# Mutating a nanobody against a cupin family protein

The target is a quercetin dioxygenase-like cupin family protein from Deinococcaceae.

Target sequence: MTDIDLLIEQARGPYTQAEISVVNDHAVSLSVFEGQYPWHRHPESDETFVCLRGCLVLEVEGQLEVRLQPGGVYTVPAGVAHRSRGEGRTANLSIGVRERVTEMLE

Starting nanobody, numbered sequentially along the chain: QVQLQESGGGLVQAGGSLRLSCAASAAISSNSKWGWYRQAPGKERAAAAAANGGGTTRAADSVKGRFTISRDNAKNTVYLQMNSLKPEDTAVYYCAALNFWDGPKTYWGQGTQVTVSS

Predicted structure:
């Protein structure tokens, strides 16, 4: 059994990520952070974000930024460049193919 | 601050092999993401191979079965084994690491030239 609230409470440092569950070939990962993740893309996997704490801001190529409050959900399609930032201490789930690659753009 | 240095590039005949190395100046977090990128003349820089924080590796479709990324944590080094090289593989090869200890930050090497002759 995984207690997400406890994991968020225990997270230390500017960025913490943990794979908390696996369903079929997909992983559910928890991220806890302040600040900004660099521009990147996943060429072969969509990536769904669920905001749990703070405000998750997604900058997505070709469109206006997406702001997620806790409970907000957004999916970045495969191949689309994006970066995330947290306003304050932010926690989110990310869901995508477990074996996905990350291509860094900066 | 981490610095990355590539080595192992050079001139090689088609069908040959090269092994690139990328040494980090300091230890990088175990959950870091690593990759090898290449930029051919007149092209955008593109991923050749990547290793995610959980040990999963993947080569780009154009080099799948020919290129393999691996990591030696004791030496703070990642490698790109390049087999069955083709002239189309000619490019400057860069290593990159996304490190999480001082926030998510990508470090890039200076690049090493690989030239594959017919």
């Amino acid at each position: 059994m995984t207690d997400i609230d406890l994991l968020i409470e225990q997270a230390r440092g500017p960025y913490t990520q943990a794979e908390i569950s696996v369903v079929n070939d997909h992983a559910v990962s928890l991220s806890v952070f302040e600040g900004q993740y660099p521009w990147h893309r996943h060429p072969e996997s969509d990536e769904t974000f669920v905001c749990l704490r703070g405000c998750l801001v997604l900058e997505v190529e070709g469109q206006l930024e997406v702001r997620l409050q806790p409970g907000g959900v957004y999916t970045v399609p495969a191949g689309v460049a994006h970066r995330s930032r947290g306003e304050g201490r932010t926690a989110n789930l990310s869901i995508g193919v477990r074996e996905r690659v990350t291509e860094m753009l900066e | 601050q981490v610095q990355l240095q590539e080595s192992g590039g050079g001139l090689v005949q088609a069908g040959g092999s090269l092994r690139l190395s990328c040494a980090a100046s300091a230890a990088i977090s175990s959950n870091s993401k690593w990759g090898w990128y290449r930029q051919a003349p007149g092209k955008e820089r593109a991923a050749a191979a990547a290793a995610n924080g959980g040990g999963t590796t993947r080569a780009a479709d154009s080099v799948k079965g020919r290129f393999t990324i691996s990591r030696d944590n004791a030496k703070n080094t990642v490698y790109l084994q390049m087999n069955s090289l083709k002239p189309e593989d000619t490019a400057v090869y860069y290593c990159a690491a996304l490190n999480f200890w001082d926030g998510p930050k990508t470090y890039w090497g200076q690049g090493t030239q690989v030239t594959v002759s017919s």

Every structure and change in binding described here is a prediction, not a measurement.

## T56E+G103M

Problem: Is T56E+G103M expected to raise or lower affinity?

Solution: It is expected to lower it greatly, and the starting design stays. Binder Thr56, in CDR2, hydrogen-bonds to target Glu99, while Gly103, in CDR3, only grazes target Pro14. The variant cannot be placed reliably on the target. A glutamate beside Glu99 may be repelled, but the two mutations are not tested apart.

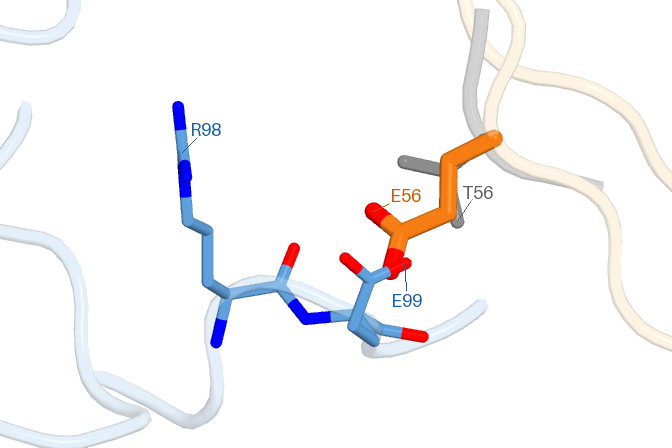
T56E laid onto the earlier pose near target Arg98 and Glu99, with the old side chain gray, the new one orange and target residues blue. Each close-up shows one of several predicted models, with close polar atoms joined by dashes; only those that persist from model to model count as bonds in the text.

## T56H+F100M+P104D

Problem: Could T56H+F100M+P104D strengthen binding?

Solution: No, predicted binding falls sharply, with no dependable model of the complex. Besides replacing Thr56, this design removes the binder's Phe100 and Pro104, two CDR3 rings that rest against target Tyr15 and Tyr37. A flexible methionine and a charged aspartate may suit that aromatic surface poorly.

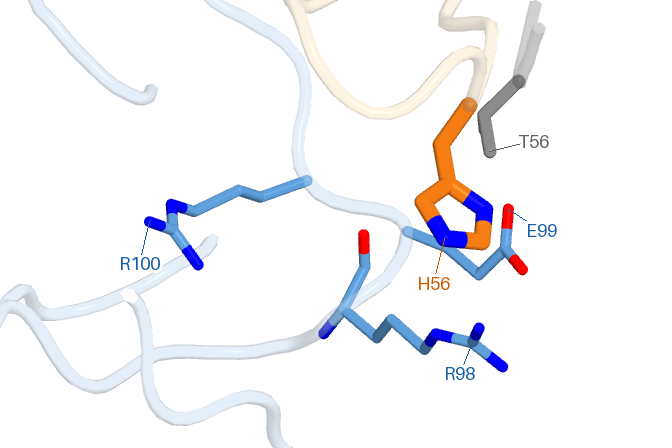
T56H overlaid on the earlier pose, with target Arg98, Glu99 and Arg100.

## N52T+T56D+G103N

Problem: How is binding affected by N52T+T56D+G103N?

Solution: Very negatively, by prediction. Binder Asn52, in CDR2, hydrogen-bonds to the backbone of target Arg100 and lies against Val101. The variant's position is too uncertain to show new contacts. Threonine might miss that backbone bond, and Asp56 would put an acid beside target Glu99, though any of the three mutations could be responsible.

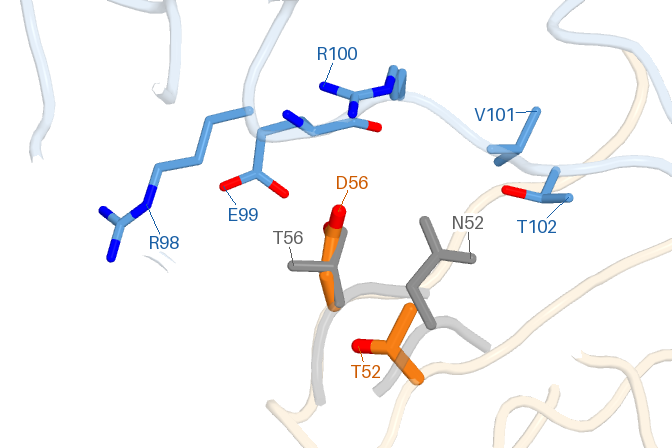
N52T+T56D on the earlier pose, beside target residues Arg98 to Thr102.

## K33E+G54R+T106I

Problem: Would swapping the best design so far for K33E+G54R+T106I improve the binder?

Solution: Yes, a large predicted improvement, and all three mutations are carried forward. In CDR1, Glu33 hydrogen-bonds to target Thr102 as lysine did, but drops the bond to target Tyr37. In CDR2, where Gly54 had no lasting contact, Arg54 forms a salt bridge with target Glu19 and leans on target Arg98 despite their like charges.

In CDR3, Ile106 keeps threonine's contact with target Met104 and trades Glu106 for Pro38, a nonpolar partner. Binder Trp108 takes over the hydrogen bond to the Glu106 backbone, and binder Arg58 reaches target Glu44. The new charge pair and hydrophobic contact may both help, but their shares are unknown.

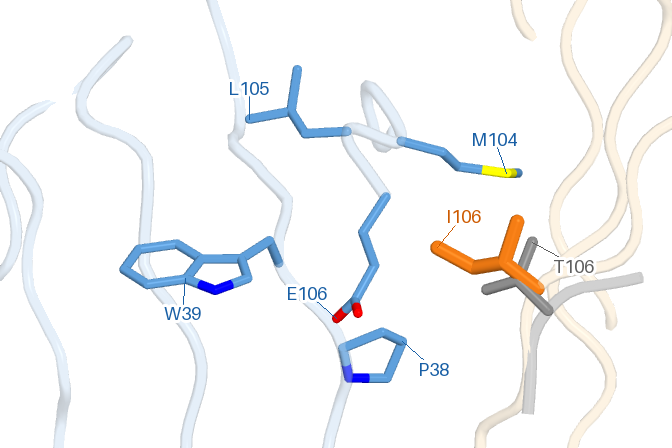
T106I among target Pro38, Trp39, Met104, Leu105 and Glu106.

## I28L+W101N+D102E

Problem: Should I28L+W101N+D102E enhance or reduce affinity?

Solution: It is expected to reduce it severely, and no convincing complex emerges. Binder Ile28, in CDR1, has no regular target partner, and Trp101 and Asp102, in CDR3, merely brush target Pro14. These contacts do not explain the loss.

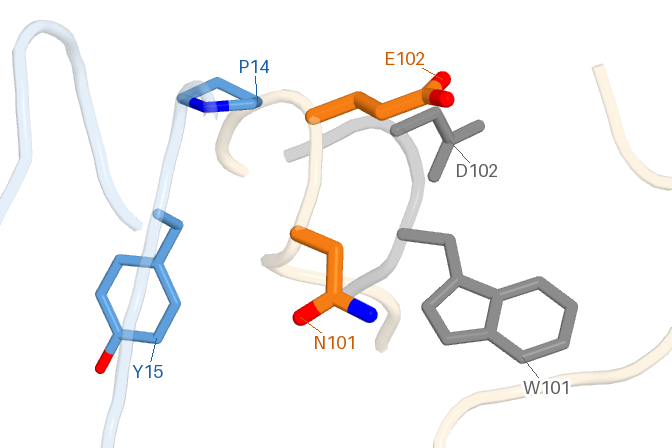
W101N+D102E superimposed on the earlier pose, near target Pro14 and Tyr15.

## N52Y+R54D+G103L

Problem: Could N52Y+R54D+G103L tighten the hold on the target?

Solution: No, it is predicted to weaken it greatly, leaving the binding geometry unresolved. Binder Asn52 bonds to the target's Arg100 backbone, Arg54 pairs with target Glu19, and Gly103 skims target Pro14 and Tyr15. Aspartate could turn the attraction to Glu19 into repulsion, and the other two replacements may be too bulky.

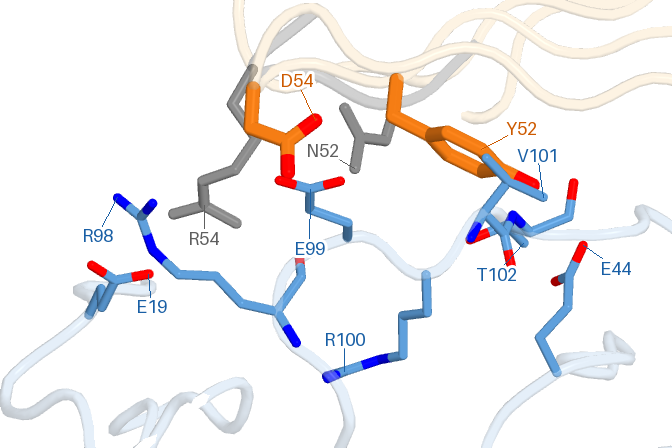
N52Y+R54D on the earlier pose, with target Glu19, Glu44 and Arg98 to Thr102.

## N52W

Problem: What does N52W do to binding?

Solution: The computed effect is strongly negative, with no trustworthy placement. This single mutation shows that binder position 52 is sensitive. Tryptophan probably cannot fit against target Val101 while reproducing the small amide's hydrogen bond to the Arg100 backbone.

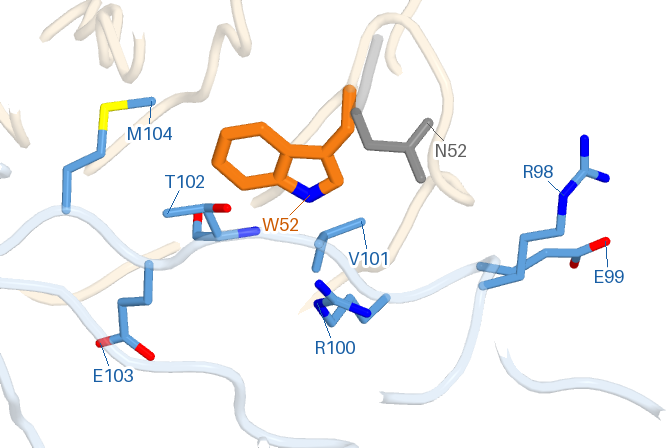
N52W laid onto the earlier pose, along target residues Arg98 to Met104.

## A97P

Problem: Would A97P improve on the best design so far?

Solution: No, it is a major predicted setback. Binder Ala97, near the start of CDR3, has only glancing contact with target Met104, and the variant yields no reliable complex. That contact explains little, but proline restricts the backbone and lacks an amide hydrogen, so it may distort the loop's base.

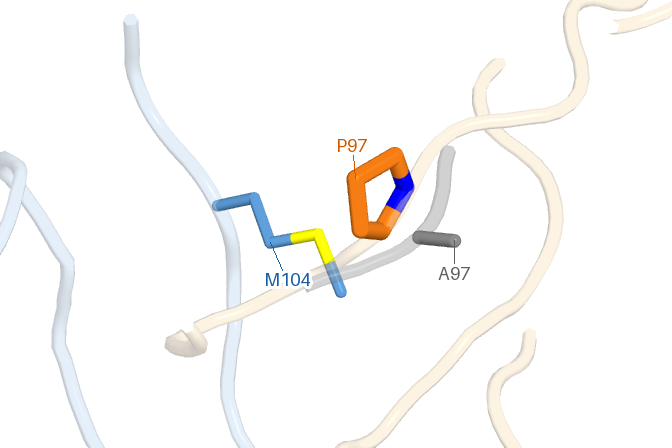
A97P overlaid on the earlier pose, near target Met104.

## R58Q

Problem: Is R58Q expected to be affinity-enhancing or affinity-reducing?

Solution: It is expected to be reducing. Binder Arg58, in CDR2, forms a salt bridge with target Glu44, hydrogen-bonds to the Glu99 backbone and touches Val101. Glutamine retains only the Val101 contact, suggesting that arginine's charge and reach are useful on this acidic surface.

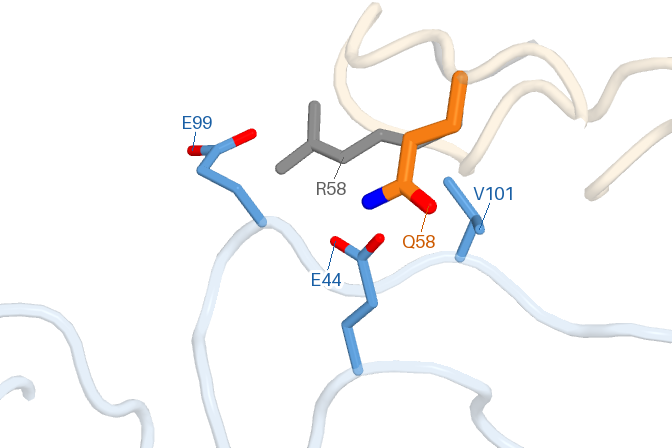
R58Q with target Glu44, Glu99 and Val101.

## G53S

Problem: Could G53S boost affinity for the target?

Solution: Yes, predicted binding improves, and Ser53 joins the best design so far. Neither glycine nor serine at this CDR2 position keeps any contact with the target, so contacts do not account for the gain. Serine might steady the loop between binder Asn52 and Arg54.

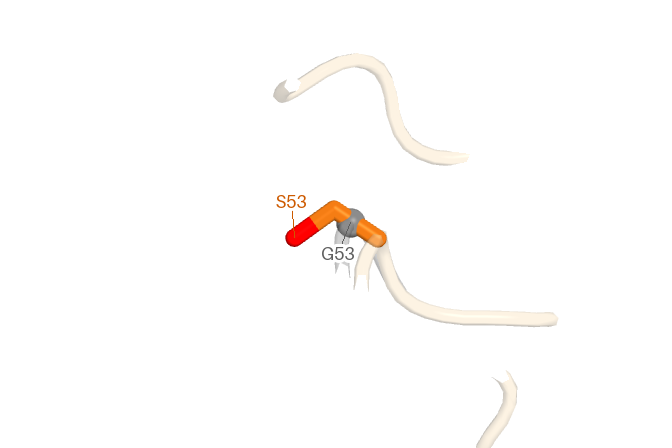
G53S, with no target residue close enough to draw.

## I28L+W101N

Problem: How does binding respond to I28L+W101N?

Solution: Very negatively in the prediction, which finds no clear bound arrangement. The pair is therefore damaging even without D102E. Binder Ile28 has no stable target contact and Trp101 only grazes target Pro14, so the cause may lie in how the binder supports its own loops.

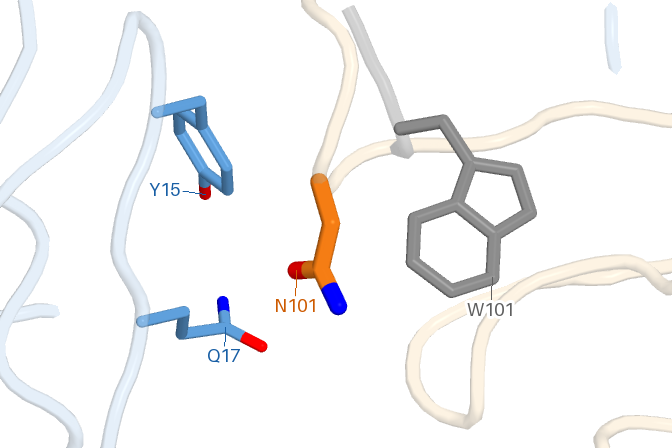
W101N on the earlier pose, with target Tyr15 and Gln17.

## R54Y+T56W+A96I

Problem: Would switching to R54Y+T56W+A96I give a better binder?

Solution: No, a large setback is predicted, and the new contacts cannot be read reliably. Binder Arg54 pairs with target Glu19 and bonds to the Arg98 backbone, Thr56 bonds to target Glu99, and Ala96, in CDR3, just reaches target Met104. Lost polar contacts and crowding are both plausible causes.

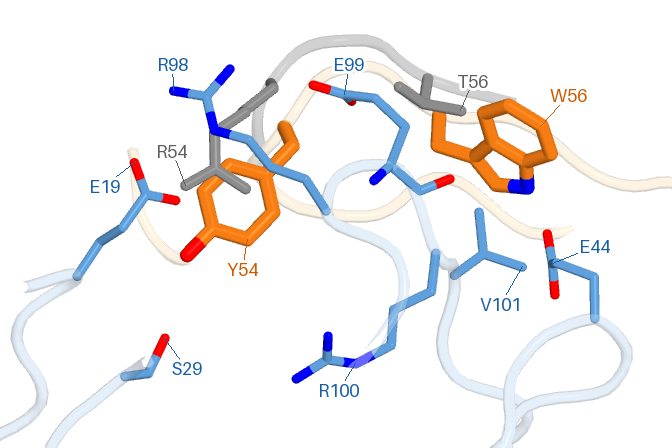
R54Y+T56W on the earlier pose, with target residues including Glu19, Arg98 and Glu99.

## A50R

Problem: Is A50R expected to strengthen or weaken binding?

Solution: It is expected to weaken it greatly, with no credible complex. Binder Ala50, in CDR2, sets its methyl group against target Val101. A long, charged arginine probably has no room at this small hydrophobic contact.

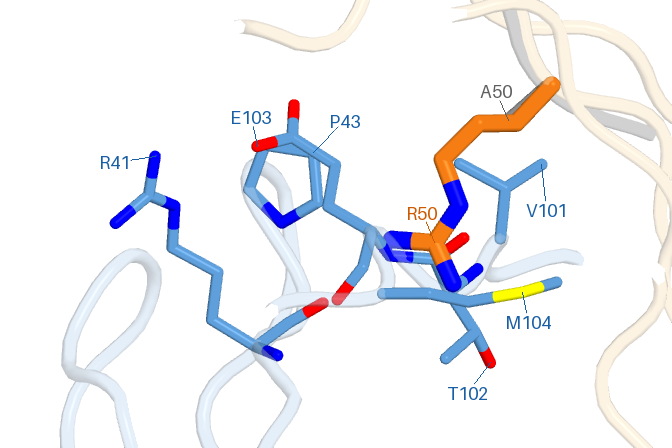
A50R superimposed on the earlier pose, with target Arg41, Pro43 and Val101 to Met104.

## I28L+S32A

Problem: Could I28L+S32A increase affinity?

Solution: Yes, computed binding improves, and both mutations are kept. Neither CDR1 position holds a target contact before or after, and binder Leu98 even loses its contact with target Pro38. The contacts leave the gain unexplained, though a change in loop shape is possible. Because Leu28 is tolerated here, W101N becomes the likelier cause of the earlier losses involving both, although it is not tested alone.

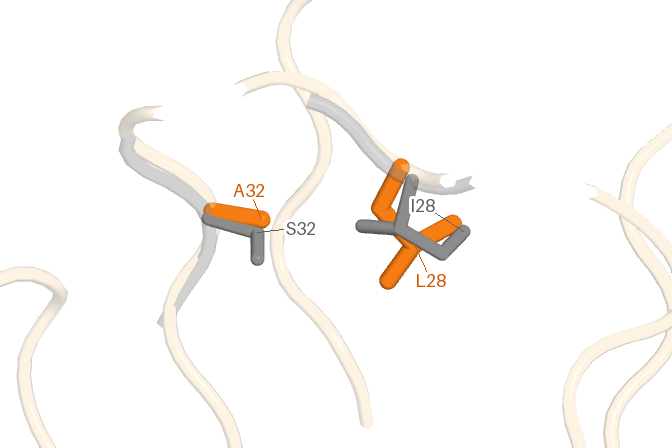
I28L+S32A, with no target residue near enough to show.

## I106N

Problem: How is binding affected by I106N?

Solution: Very negatively, according to the prediction. Binder Ile106 sits against target Pro38 and Met104, while the asparagine variant has no well-defined place on the target. Isoleucine and the original threonine both branch near the backbone and offer a methyl group for packing. A polar amide probably serves this nonpolar patch less well.

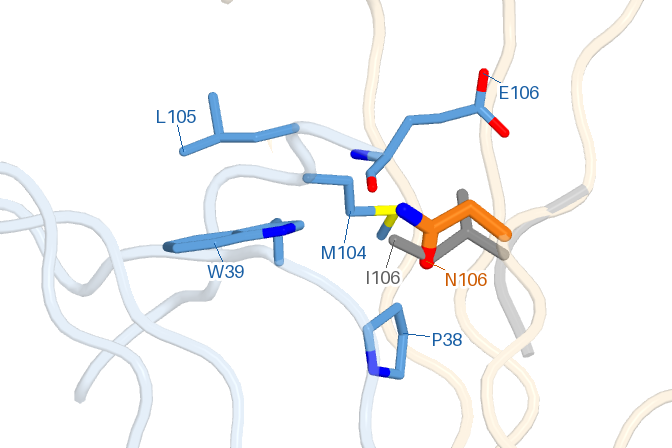
I106N laid onto the earlier pose, with target Pro38, Trp39 and Met104 to Glu106.

## R54Y

Problem: Would replacing the best design so far with its R54Y variant be an improvement?

Solution: No, it is a predicted setback. Binder Arg54 now forms its salt bridge with target Glu99, still close to target Arg98. Tyrosine hydrogen-bonds to target Glu19 and lies against Glu19 and Arg98, while binder Arg58 loses touch with target Pro43. The new contacts apparently do not make up for the lost charge pair.

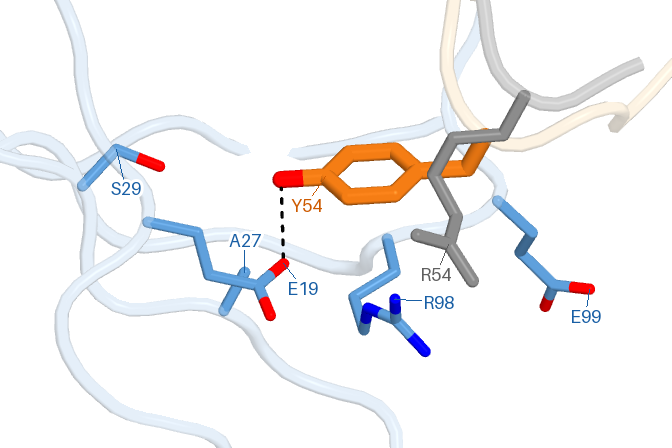
R54Y with target residues including Glu19, Arg98 and Glu99.

## R54V+L98F

Problem: Should R54V+L98F raise or lower affinity?

Solution: It is expected to lower it sharply. Binder Val54 loses the salt bridge to target Glu99 and finds no steady partner. In CDR3, Leu98 rests on target Tyr37 and Met104, whereas phenylalanine meets Thr102 and Met104.

Binder Trp101 gains contact with target Gln17 and Ala18. However, binder Glu33 loses its bond to the target's Thr102 backbone, Ala50 its contact with Val101, and Thr56 its bond to Glu99. This suggests a shifted interface, which either mutation could cause.

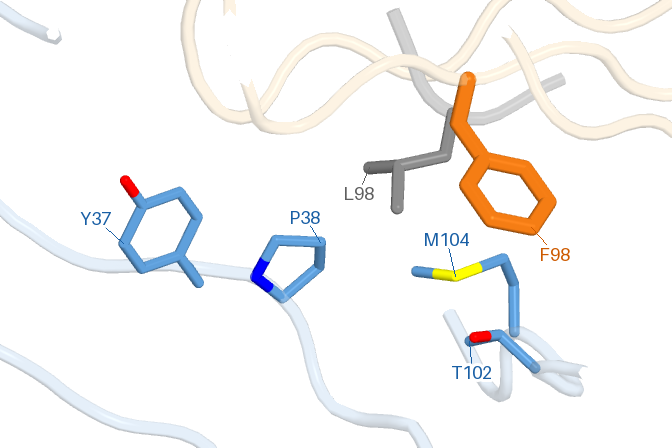
L98F among target Tyr37, Pro38, Thr102 and Met104.

## R54N

Problem: Could R54N boost binding?

Solution: No, a large drop is predicted, so Arg54 stays. In place of the salt bridge to target Glu99, asparagine makes only faint contact with target Arg98, and binder Glu33 loses its bond to the target's Thr102 backbone. Tyrosine costs less at this position, suggesting that reach matters as well as charge.

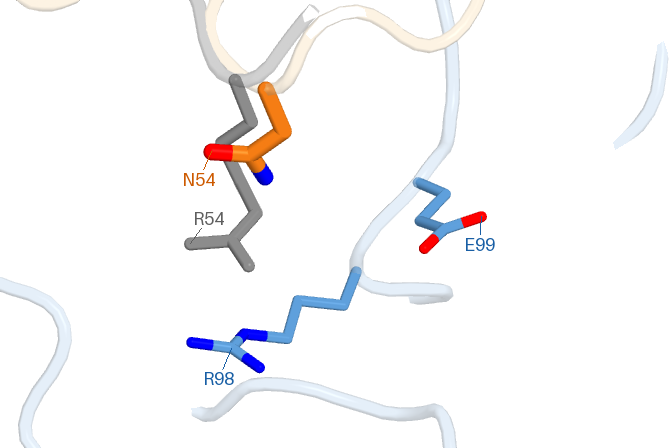
R54N beside target Arg98 and Glu99.

## What this target wants from a binder

The best design overall is I28L+S32A+K33E+G53S+G54R+T106I. It is predicted to bind far better than the starting nanobody, and its interface is modelled with confidence.

Final sequence: QVQLQESGGGLVQAGGSLRLSCAASAALSSNAEWGWYRQAPGKERAAAAAANSRGTTRAADSVKGRFTISRDNAKNTVYLQMNSLKPEDTAVYYCAALNFWDGPKIYWGQGTQVTVSS

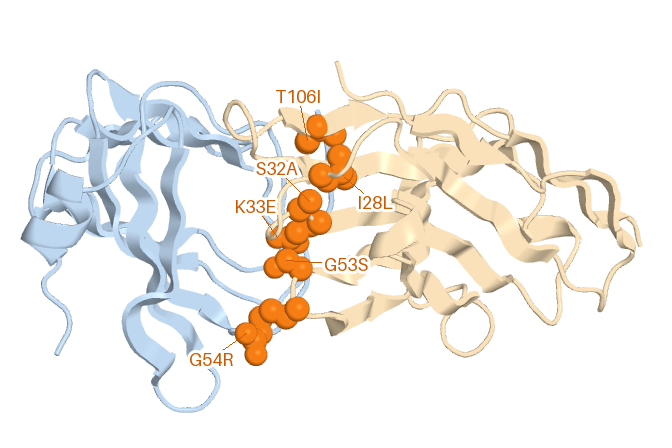
The whole final complex, with the target pale blue, the binder pale orange and side chains that differ from the start as orange spheres.

The predictions favor a binder that follows the target's loop from Arg98 to Met104. They prefer long, positive side chains at binder positions 54 and 58: in the final model, Arg54 pairs with target Glu99, and Arg58 with target Glu44 and Glu103. Compact residues suit the neighboring positions, with binder Ala50 and Asn52 against target Val101 and Asn52 bonded to the Arg100 backbone. Binder Thr56 and Glu33 add hydrogen bonds to target Glu99 and Thr102 respectively, though neither is varied alone.

On the nonpolar side, the predictions favor a hydrophobic residue such as Ile106 against target Pro38 and Met104. Binder Leu98 and the framework's Tyr37 and Trp108 also surround Met104, while binder Phe100 and Pro104 cover target Tyr15 and Tyr37. Away from direct contact, Ser53 and the pair of Leu28 and Ala32 are favored in the binder.

The predictions argue against bulky residues at binder positions 50 and 52, neutral replacements for Arg54 or Arg58, proline at 97 and asparagine at 106. Less directly, the combined mutations warn against acidic or large residues at 56 and against giving up Trp101.